# Fitting a nanobody to an RHS repeat protein

A tryptophan sits in a short loop of our target, amid strands rich in tyrosine. The target is an RHS repeat protein from Lachnospiraceae, possibly just one domain of it, and the binder is a nanobody. Every structure and effect here is a model's prediction, plausible but untested by experiment.

Target sequence: MSYIYDENGWLQEIKGELHSKGQTTEKVLRSYTYDTFGRLVKTVTTDYKKNDQTKTITYTYDNVGNRLKEDDGTTTTSYTYNGLDQLKTSTKKKELR

Starting nanobody: QVQLVESGGGLVQPGGSLRLSCAASGFTISEAVLYWVRQAPGKGPEWLSHMSPDGSDIKYTDSVKGRFTISRDNAKNTLYLQMNSLKPDDTAVYYCVALDLGERPGMYWGQGTQVTVSS

This is the structural model for those sequences.
Amino acid sequence: MSYIYDENGWLQEIKGELHSKGQTTEKVLRSYTYDTFGRLVKTVTTDYKKNDQTKTITYTYDNVGNRLKEDDGTTTTSYTYNGLDQLKTSTKKKELR
Amino acid sequence: QVQLVESGGGLVQPGGSLRLSCAASGFTISEAVLYWVRQAPGKGPEWLSHMSPDGSDIKYTDSVKGRFTISRDNAKNTLYLQMNSLKPDDTAVYYCVALDLGERPGMYWGQGTQVTVSS
Repeated sequence: MSYIYDENGWLQEIKGELHSKGQTTEKVLRSYTYDTFGRLVKTVTTDYKKNDQTKTITYTYDNVGNRLKEDDGTTTTSYTYNGLDQLKTSTKKKELR
Repeated sequence: QVQLVESGGGLVQPGGSLRLSCAASGFTISEAVLYWVRQAPGKGPEWLSHMSPDGSDIKYTDSVKGRFTISRDNAKNTLYLQMNSLKPDDTAVYYCVALDLGERPGMYWGQGTQVTVSS
């Protein structure tokens, strides 16, 4: 397991070893994307044991940095906050597709 | 429910020391990348230090290297920042941040603790 950080110290990638055809290669297991304020906005996870299937999660925030939504393409989790920026509710909503 | 709660901030004179604690719940700290970040008045967030999930990869920004030490206690699920030789420029709100590497990855911030270095 290798952890690759950007120039600002935030985790950019996780890499793992994949053993195939007598070779050992490093593959990206998960990547991380941040906005200009250093907030995590996207992760992409790749499962090399499941035909390189990927799972993408996106994150949105309010103007003060509270996380509003997480969306994995199937389920959206939404958050609300009180006047002191403390978590008040967390609601999961499954997409019907 | 992930929660990070910082403590140990306060008013200290230049040259003094403080130890910040960050109590984690809702995840295991050895399964996350752990960070200390500070935000001084009128400035953007400044990354100070990180620690890898197994604790083997520790880095510091140059301005705190040699003065601050990140550590943790896995049994207490708690992250620490030992701050020595404090300077007025270290005055800021200090946050612990966890990047959970589990099946549903997420980034979590504590509420922050104020550190004020003044004579």

Numbering runs sequentially along each chain, without an antibody numbering scheme. The tryptophan is the target's W10, and the nanobody initially packs against it with Y35, V37, V97 and M107. Each mutant is built on the best design so far, which we call the working design.

## 1. Y35A and R104Y

Where does the Y35A, R104Y mutant land relative to the starting design? Far below it, by prediction.

In CDR1, Y35 packs on target W10 and hydrogen-bonds to the backbone of target L11. In CDR3, R104 forms salt bridges with target E70 and D72, though it lies near the like-charged K55. Alanine removes the ring and tyrosine removes the charge. The mutant has no reliable pose, and we cannot tell which loss matters.

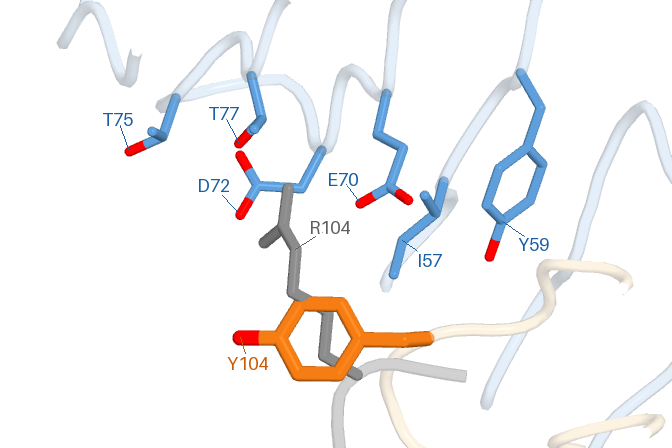
R104Y, laid onto the earlier pose near target I57, E70 and D72, with the old side chain gray, the new one orange and target residues blue. Only one of the repeated predictions is pictured each time, with dashes for its possible hydrogen bonds; the text counts only contacts that most of the models share.

## 2. Y35V and G102I

Are Y35V and G102I predicted to improve, impair or maintain binding? They likely impair it severely.

Valine is hydrophobic, but lacks tyrosine's reach and hydroxyl. G102 in CDR3 hydrogen-bonds through its backbone to target R30, and a branched isoleucine may restrict that turn. With no dependable pose, both explanations remain guesses.

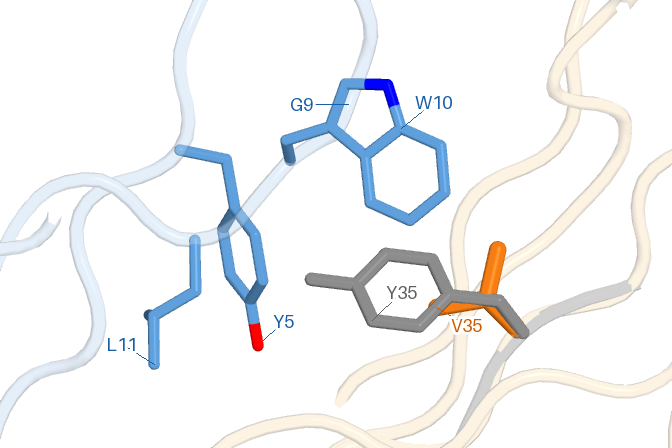
Y35V, laid onto the earlier pose beside target G9, W10 and L11.

## 3. V33G and Y108M

Are V33G and Y108M expected to strengthen binding? No, they probably weaken it greatly.

V33 in CDR1 only grazes target Y5 and L11, while Y108 in CDR3 packs against target R67. The model cannot place this mutant with confidence. Such modest contacts hardly explain so large a fall; perhaps these residues also support the nanobody's loops.

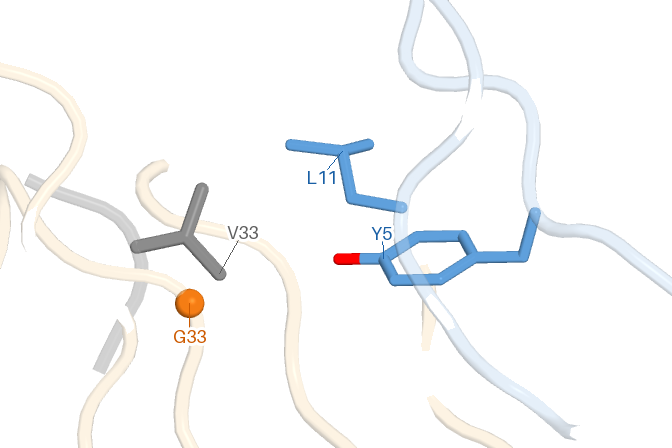
V33G beside target Y5 and L11.

## 4. Y35K and P53Q

How does Y35K with P53Q compare with the working design? It is predicted to fall far below.

Lysine puts a flexible, charged chain where a ring lay against target W10. Glutamine replaces the rigid CDR2 proline that packed on target Y3. Again no trustworthy pose emerges, so the starting sequence remains our working design.

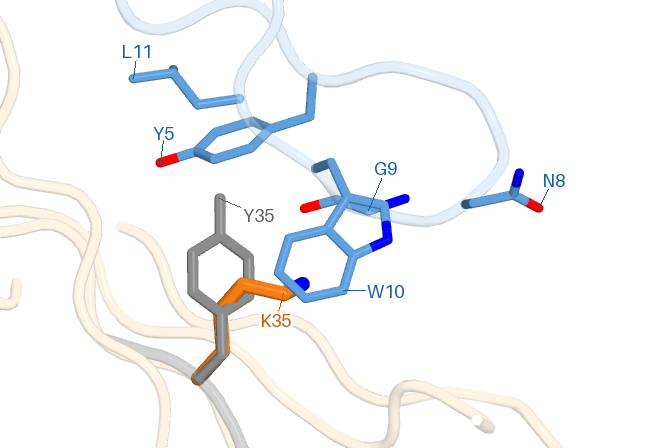
Y35K, laid onto the earlier pose near target G9, W10 and L11.

## 5. H50V and G106M

What should we expect H50V and G106M to do to binding? They likely improve it.

At position 50 in CDR2, valine keeps histidine's packing on target Y5 but gives up its hydrogen bond to the backbone of target G9. In CDR3, G106 merely brushed target L40 and Y59, whereas methionine reaches target Y61. The neighboring P105 trades its contact with target T43 for L40, and its backbone hydrogen bond moves from target Y59 to R67.

Filling the space beside a glycine is a plausible source of the gain, although the two mutations are not separated. Both enter the working design.

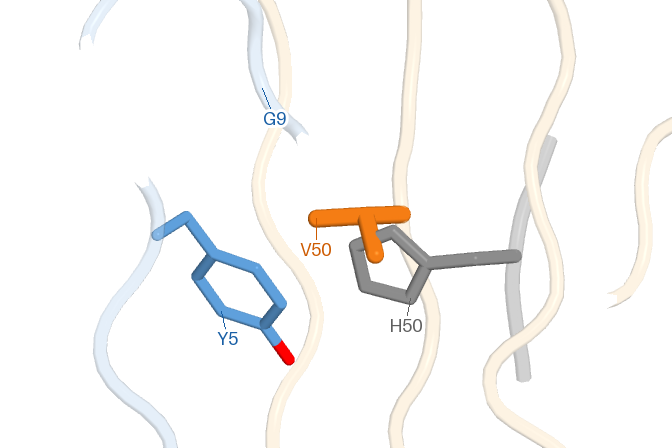
H50V beside target Y5 and G9.

## 6. D57K and P105E

Is D57K with P105E predicted to tighten binding? No, it probably loosens it.

D57 in CDR2 scarcely meets the target, while lysine hydrogen-bonds to target Y3 and Y5 and packs on Y5. E105 gains a salt bridge with target R30 and a hydrogen bond to Y32, but loses proline's packing on target L40 and Y59. The nanobody's V97 also leaves target W10. New polar bonds may not repay the cost of shedding water and losing proline's rigidity.

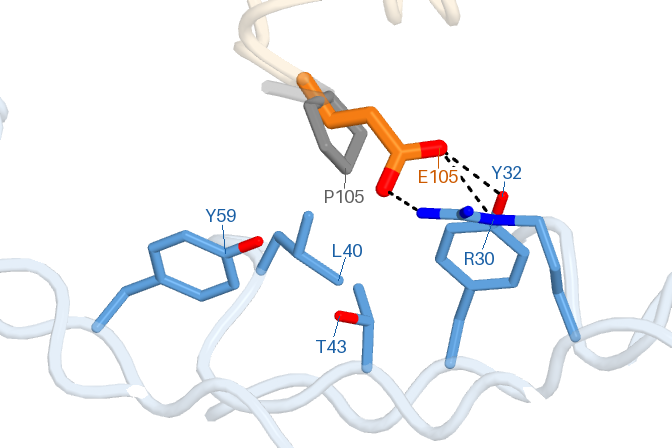
P105E among target R30, Y32, L40 and Y59.

## 7. Y35N and D57K

Where do Y35N and D57K leave us relative to the working design? Below it, the model predicts.

Asparagine can form hydrogen bonds, but here it only skims target G9 and W10, and the bond to target L11 is gone. K57 makes no lasting contact this time, so its earlier bonds seem to depend on context. Losing the tyrosine is the likelier cause of the decline.

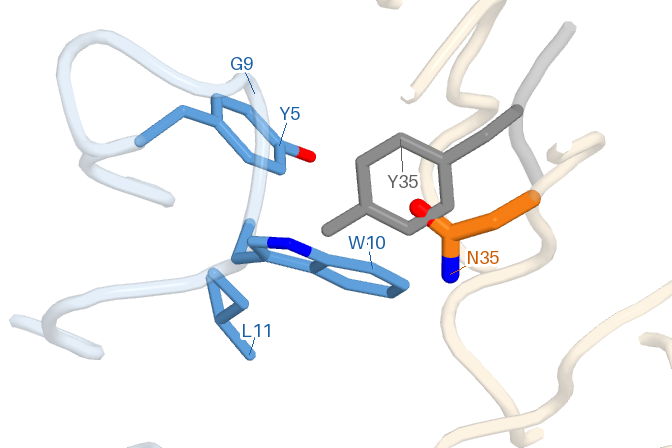
Y35N near target G9, W10 and L11.

## 8. L101M and P105S

Would L101M and P105S help, hurt or preserve the modelled binding? They likely hurt it.

L101 in CDR3 packs on target I14 and Y32. Methionine keeps I14, exchanges Y32 for L11, and makes a backbone hydrogen bond to target R30. S105 retains the backbone bond to target R67 but, like glutamate, loses the packing on L40 and Y59. Both substitutions add flexibility, which may leave CDR3 less well shaped for the site.

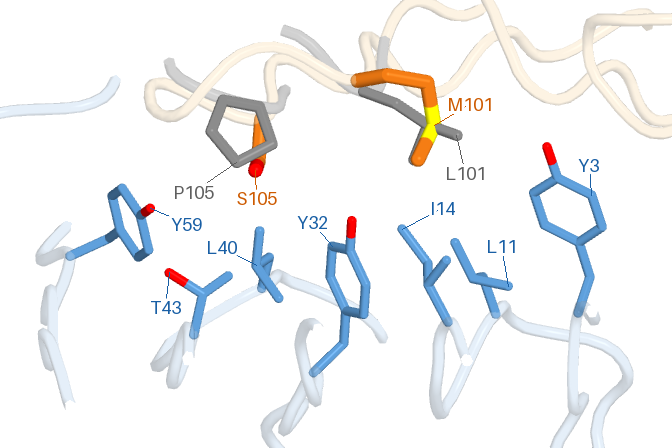
P105S and L101M among target L11, I14, Y32, L40 and Y59.

## 9. L99F and L101Q

Are L99F and L101Q expected to give a stronger binder? No, probably a weaker one.

Phenylalanine extends this CDR3 position's packing from target L11 to Y32 and L40. Q101 makes a backbone hydrogen bond to target R30 but no longer packs on I14 or Y32. A polar amide may suit that nonpolar patch poorly, though the larger ring at 99 could carry its own cost.

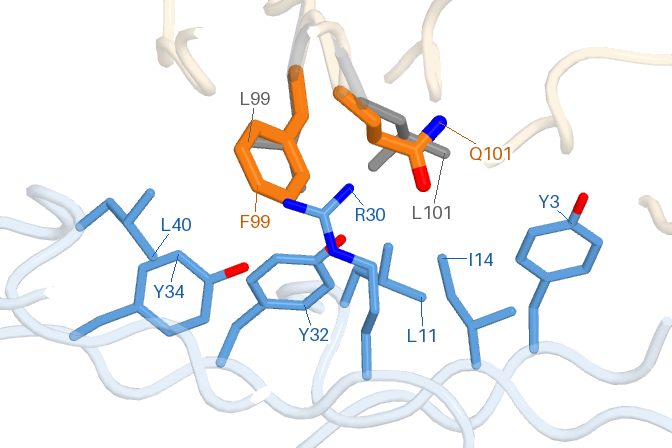
L101Q and L99F near target L11, I14, R30, Y32 and L40.

## 10. Y35A and P53S

Where does the Y35A, P53S mutant stand against the working design? Its predicted place is far below.

Serine swaps proline's packing on target Y3 for a hydrogen bond, but A35 has no stable contact with the target. The pose shifts: the nanobody's W47 moves from target N8 and G9 onto W10, and its V97 loses W10. This suggests that Y35 helps set how the whole nanobody sits.

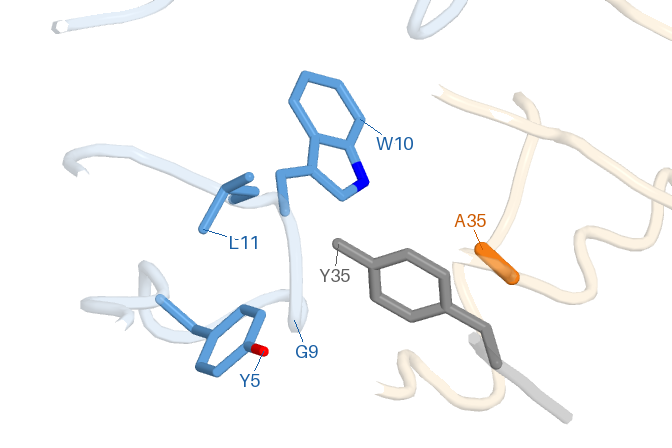
Y35A near target G9, W10 and L11.

## 11. Y35M and V97W

Do Y35M and V97W raise, lower or maintain the computed affinity? They likely lower it.

Methionine packs on target G9 and W10, and the tryptophan at 97 in CDR3 packs on W10 as valine did. The hydrogen bond to target L11, however, is missing. Hydrophobic bulk apparently cannot replace a ring and hydroxyl together, although W97 might also crowd the site.

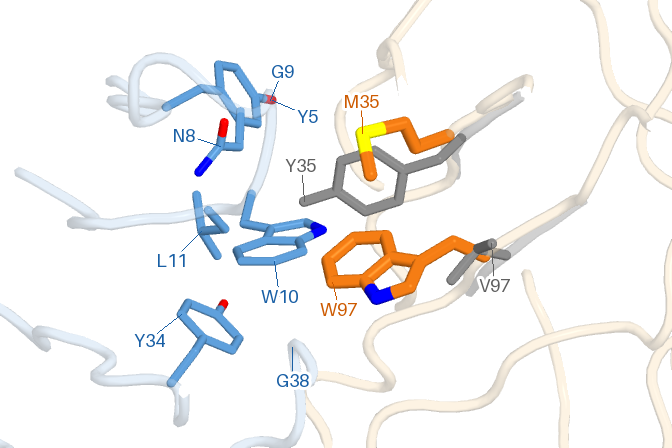
Y35M and V97W around target G9, W10 and L11.

## 12. P53D and M107Q

Are P53D and M107Q predicted to strengthen binding? Yes, they likely do.

Aspartate both packs on target Y3 and hydrogen-bonds to it, where proline only packed. In CDR3, M107 lay against target W10 and Y34. Glutamine instead packs on target R39 and L40, hydrogen-bonds to the backbone of G38 and L40, and bonds through its own backbone to R67. An amide can both donate and accept hydrogen bonds, which suits a loop's exposed backbone.

The nanobody's framework residues V37 and P45 also gain packing on target W10 and F37, respectively. The mutations share the credit, and both carry forward.

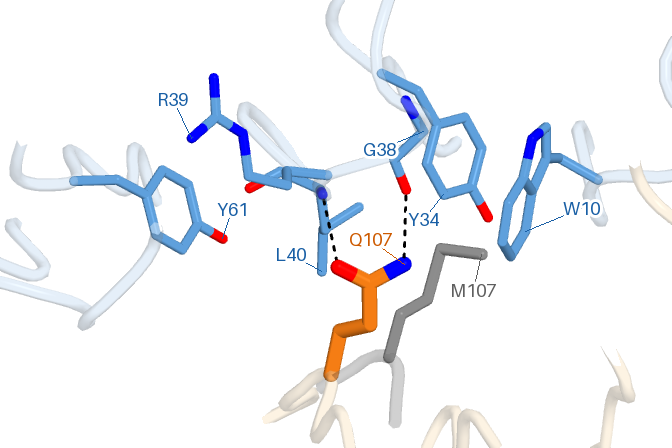
M107Q among target W10, Y34, G38, R39 and L40.

## 13. V50A and D57E

Where does V50A with D57E land relative to the working design? About level, by prediction.

Alanine loses valine's packing on target Y5 and only grazes G9. E57, like the aspartate before it, remains at the fringe near target Y5. Valine's contact seems to contribute little, and the working design stays unchanged.

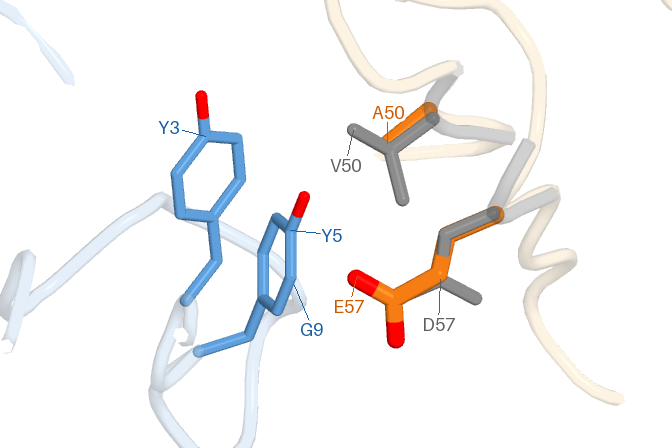
V50A and D57E near target Y3, Y5 and G9.

## 14. V50H and R104Y

Should we expect V50H and R104Y to improve, impair or maintain binding? They likely improve it.

Restoring histidine recovers the hydrogen bond to target G9 while keeping the packing on Y5. Y104 gives up arginine's salt bridges and packs on target I57, E70 and D72, also removing a positive charge from beside target K55. Exposed salt bridges can be worth less than they look.

Either mutation could drive the gain, and both join the working design. R104Y also appeared in the first mutant, which now points suspicion there toward Y35A.

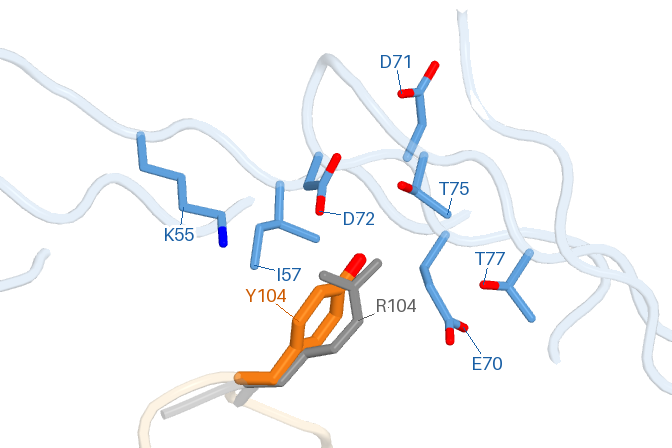
R104Y among target K55, I57, E70 and D72.

## 15. D53S and Y108I

Is D53S with Y108I predicted to bind more tightly? No, its expected hold on the target is weaker.

Serine keeps the hydrogen bond to target Y3 but loses aspartate's packing. Y108 by now only brushes target R67, and isoleucine makes no consistent contact. Yet the nearby M106 loses its packing on target Y59, R67 and E70, hinting that Y108 may brace CDR3.

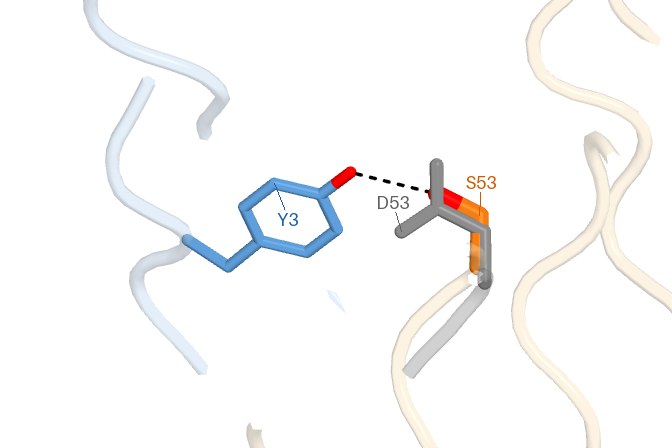
D53S beside target Y3.

## 16. S52A and G102D

How do S52A and G102D compare with the working design? They are predicted to be on par.

S52 in CDR2 lightly touches target Y3 and Y5, and alanine packs on Y3. D102 preserves glycine's backbone hydrogen bond to target R30 without adding a salt bridge. Glycine thus appears dispensable here, but neither mutation is kept.

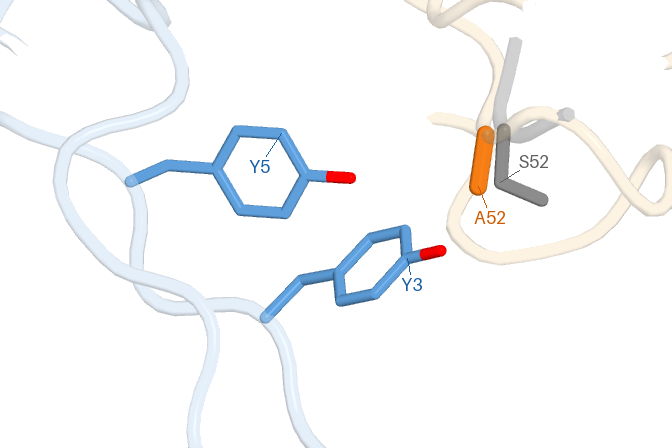
S52A beside target Y3 and Y5.

## 17. S52G and Y104M

Do S52G and Y104M strengthen, weaken or maintain the modelled binding? They likely maintain it.

Glycine gives up little, still grazing target Y5. M104 packs on target I57 and E70 as tyrosine did, though it loses D72. A sizable uncharged side chain seems sufficient, and the working design stands.

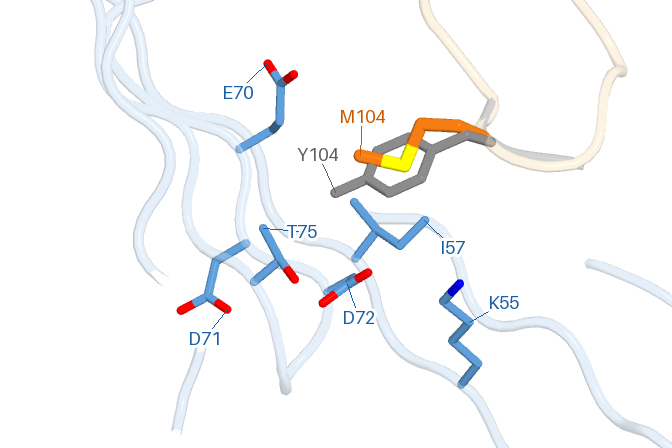
Y104M near target I57, E70 and D72.

## What this target wants

The best design overall is mutant 14, carrying P53D, R104Y, G106M and M107Q, with H50 restored. It is predicted to bind far better than the start, through a confidently modelled interface.

Final nanobody: QVQLVESGGGLVQPGGSLRLSCAASGFTISEAVLYWVRQAPGKGPEWLSHMSDDGSDIKYTDSVKGRFTISRDNAKNTLYLQMNSLKPDDTAVYYCVALDLGEYPMQYWGQGTQVTVSS

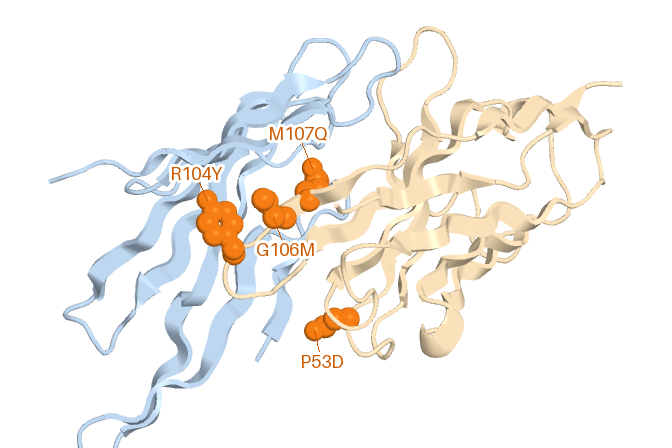
The final complex, with the target pale blue, the nanobody pale orange and side chains that differ from the start as orange spheres.

The predictions favor surrounding target W10 with the nanobody's Y35, V37, V97 and W109. The clearest preference is tyrosine at 35, whose ring packs while its hydroxyl reaches the target backbone. Every mutant replacing it fares worse, though each carries another mutation too.

In CDR2, they favor histidine at 50, against target Y5 and G9, and aspartate at 53, packing and bonding with target Y3. Position 52 tolerates small residues, and 57 offers no demonstrated gain.

In CDR3, they favor leucines at 99 and 101 over the patch around target L11, I14 and Y32, then a large neutral residue at 104, proline at 105 and methionine at 106 along the surface around target I57, Y59 and E70. Glutamine at 107 meets the backbone of the target's G38–L40 loop.

They argue against trading the packing of L101 or P105 for polar contacts, and for caution in changing V33 or Y108, whose light contacts may understate their role.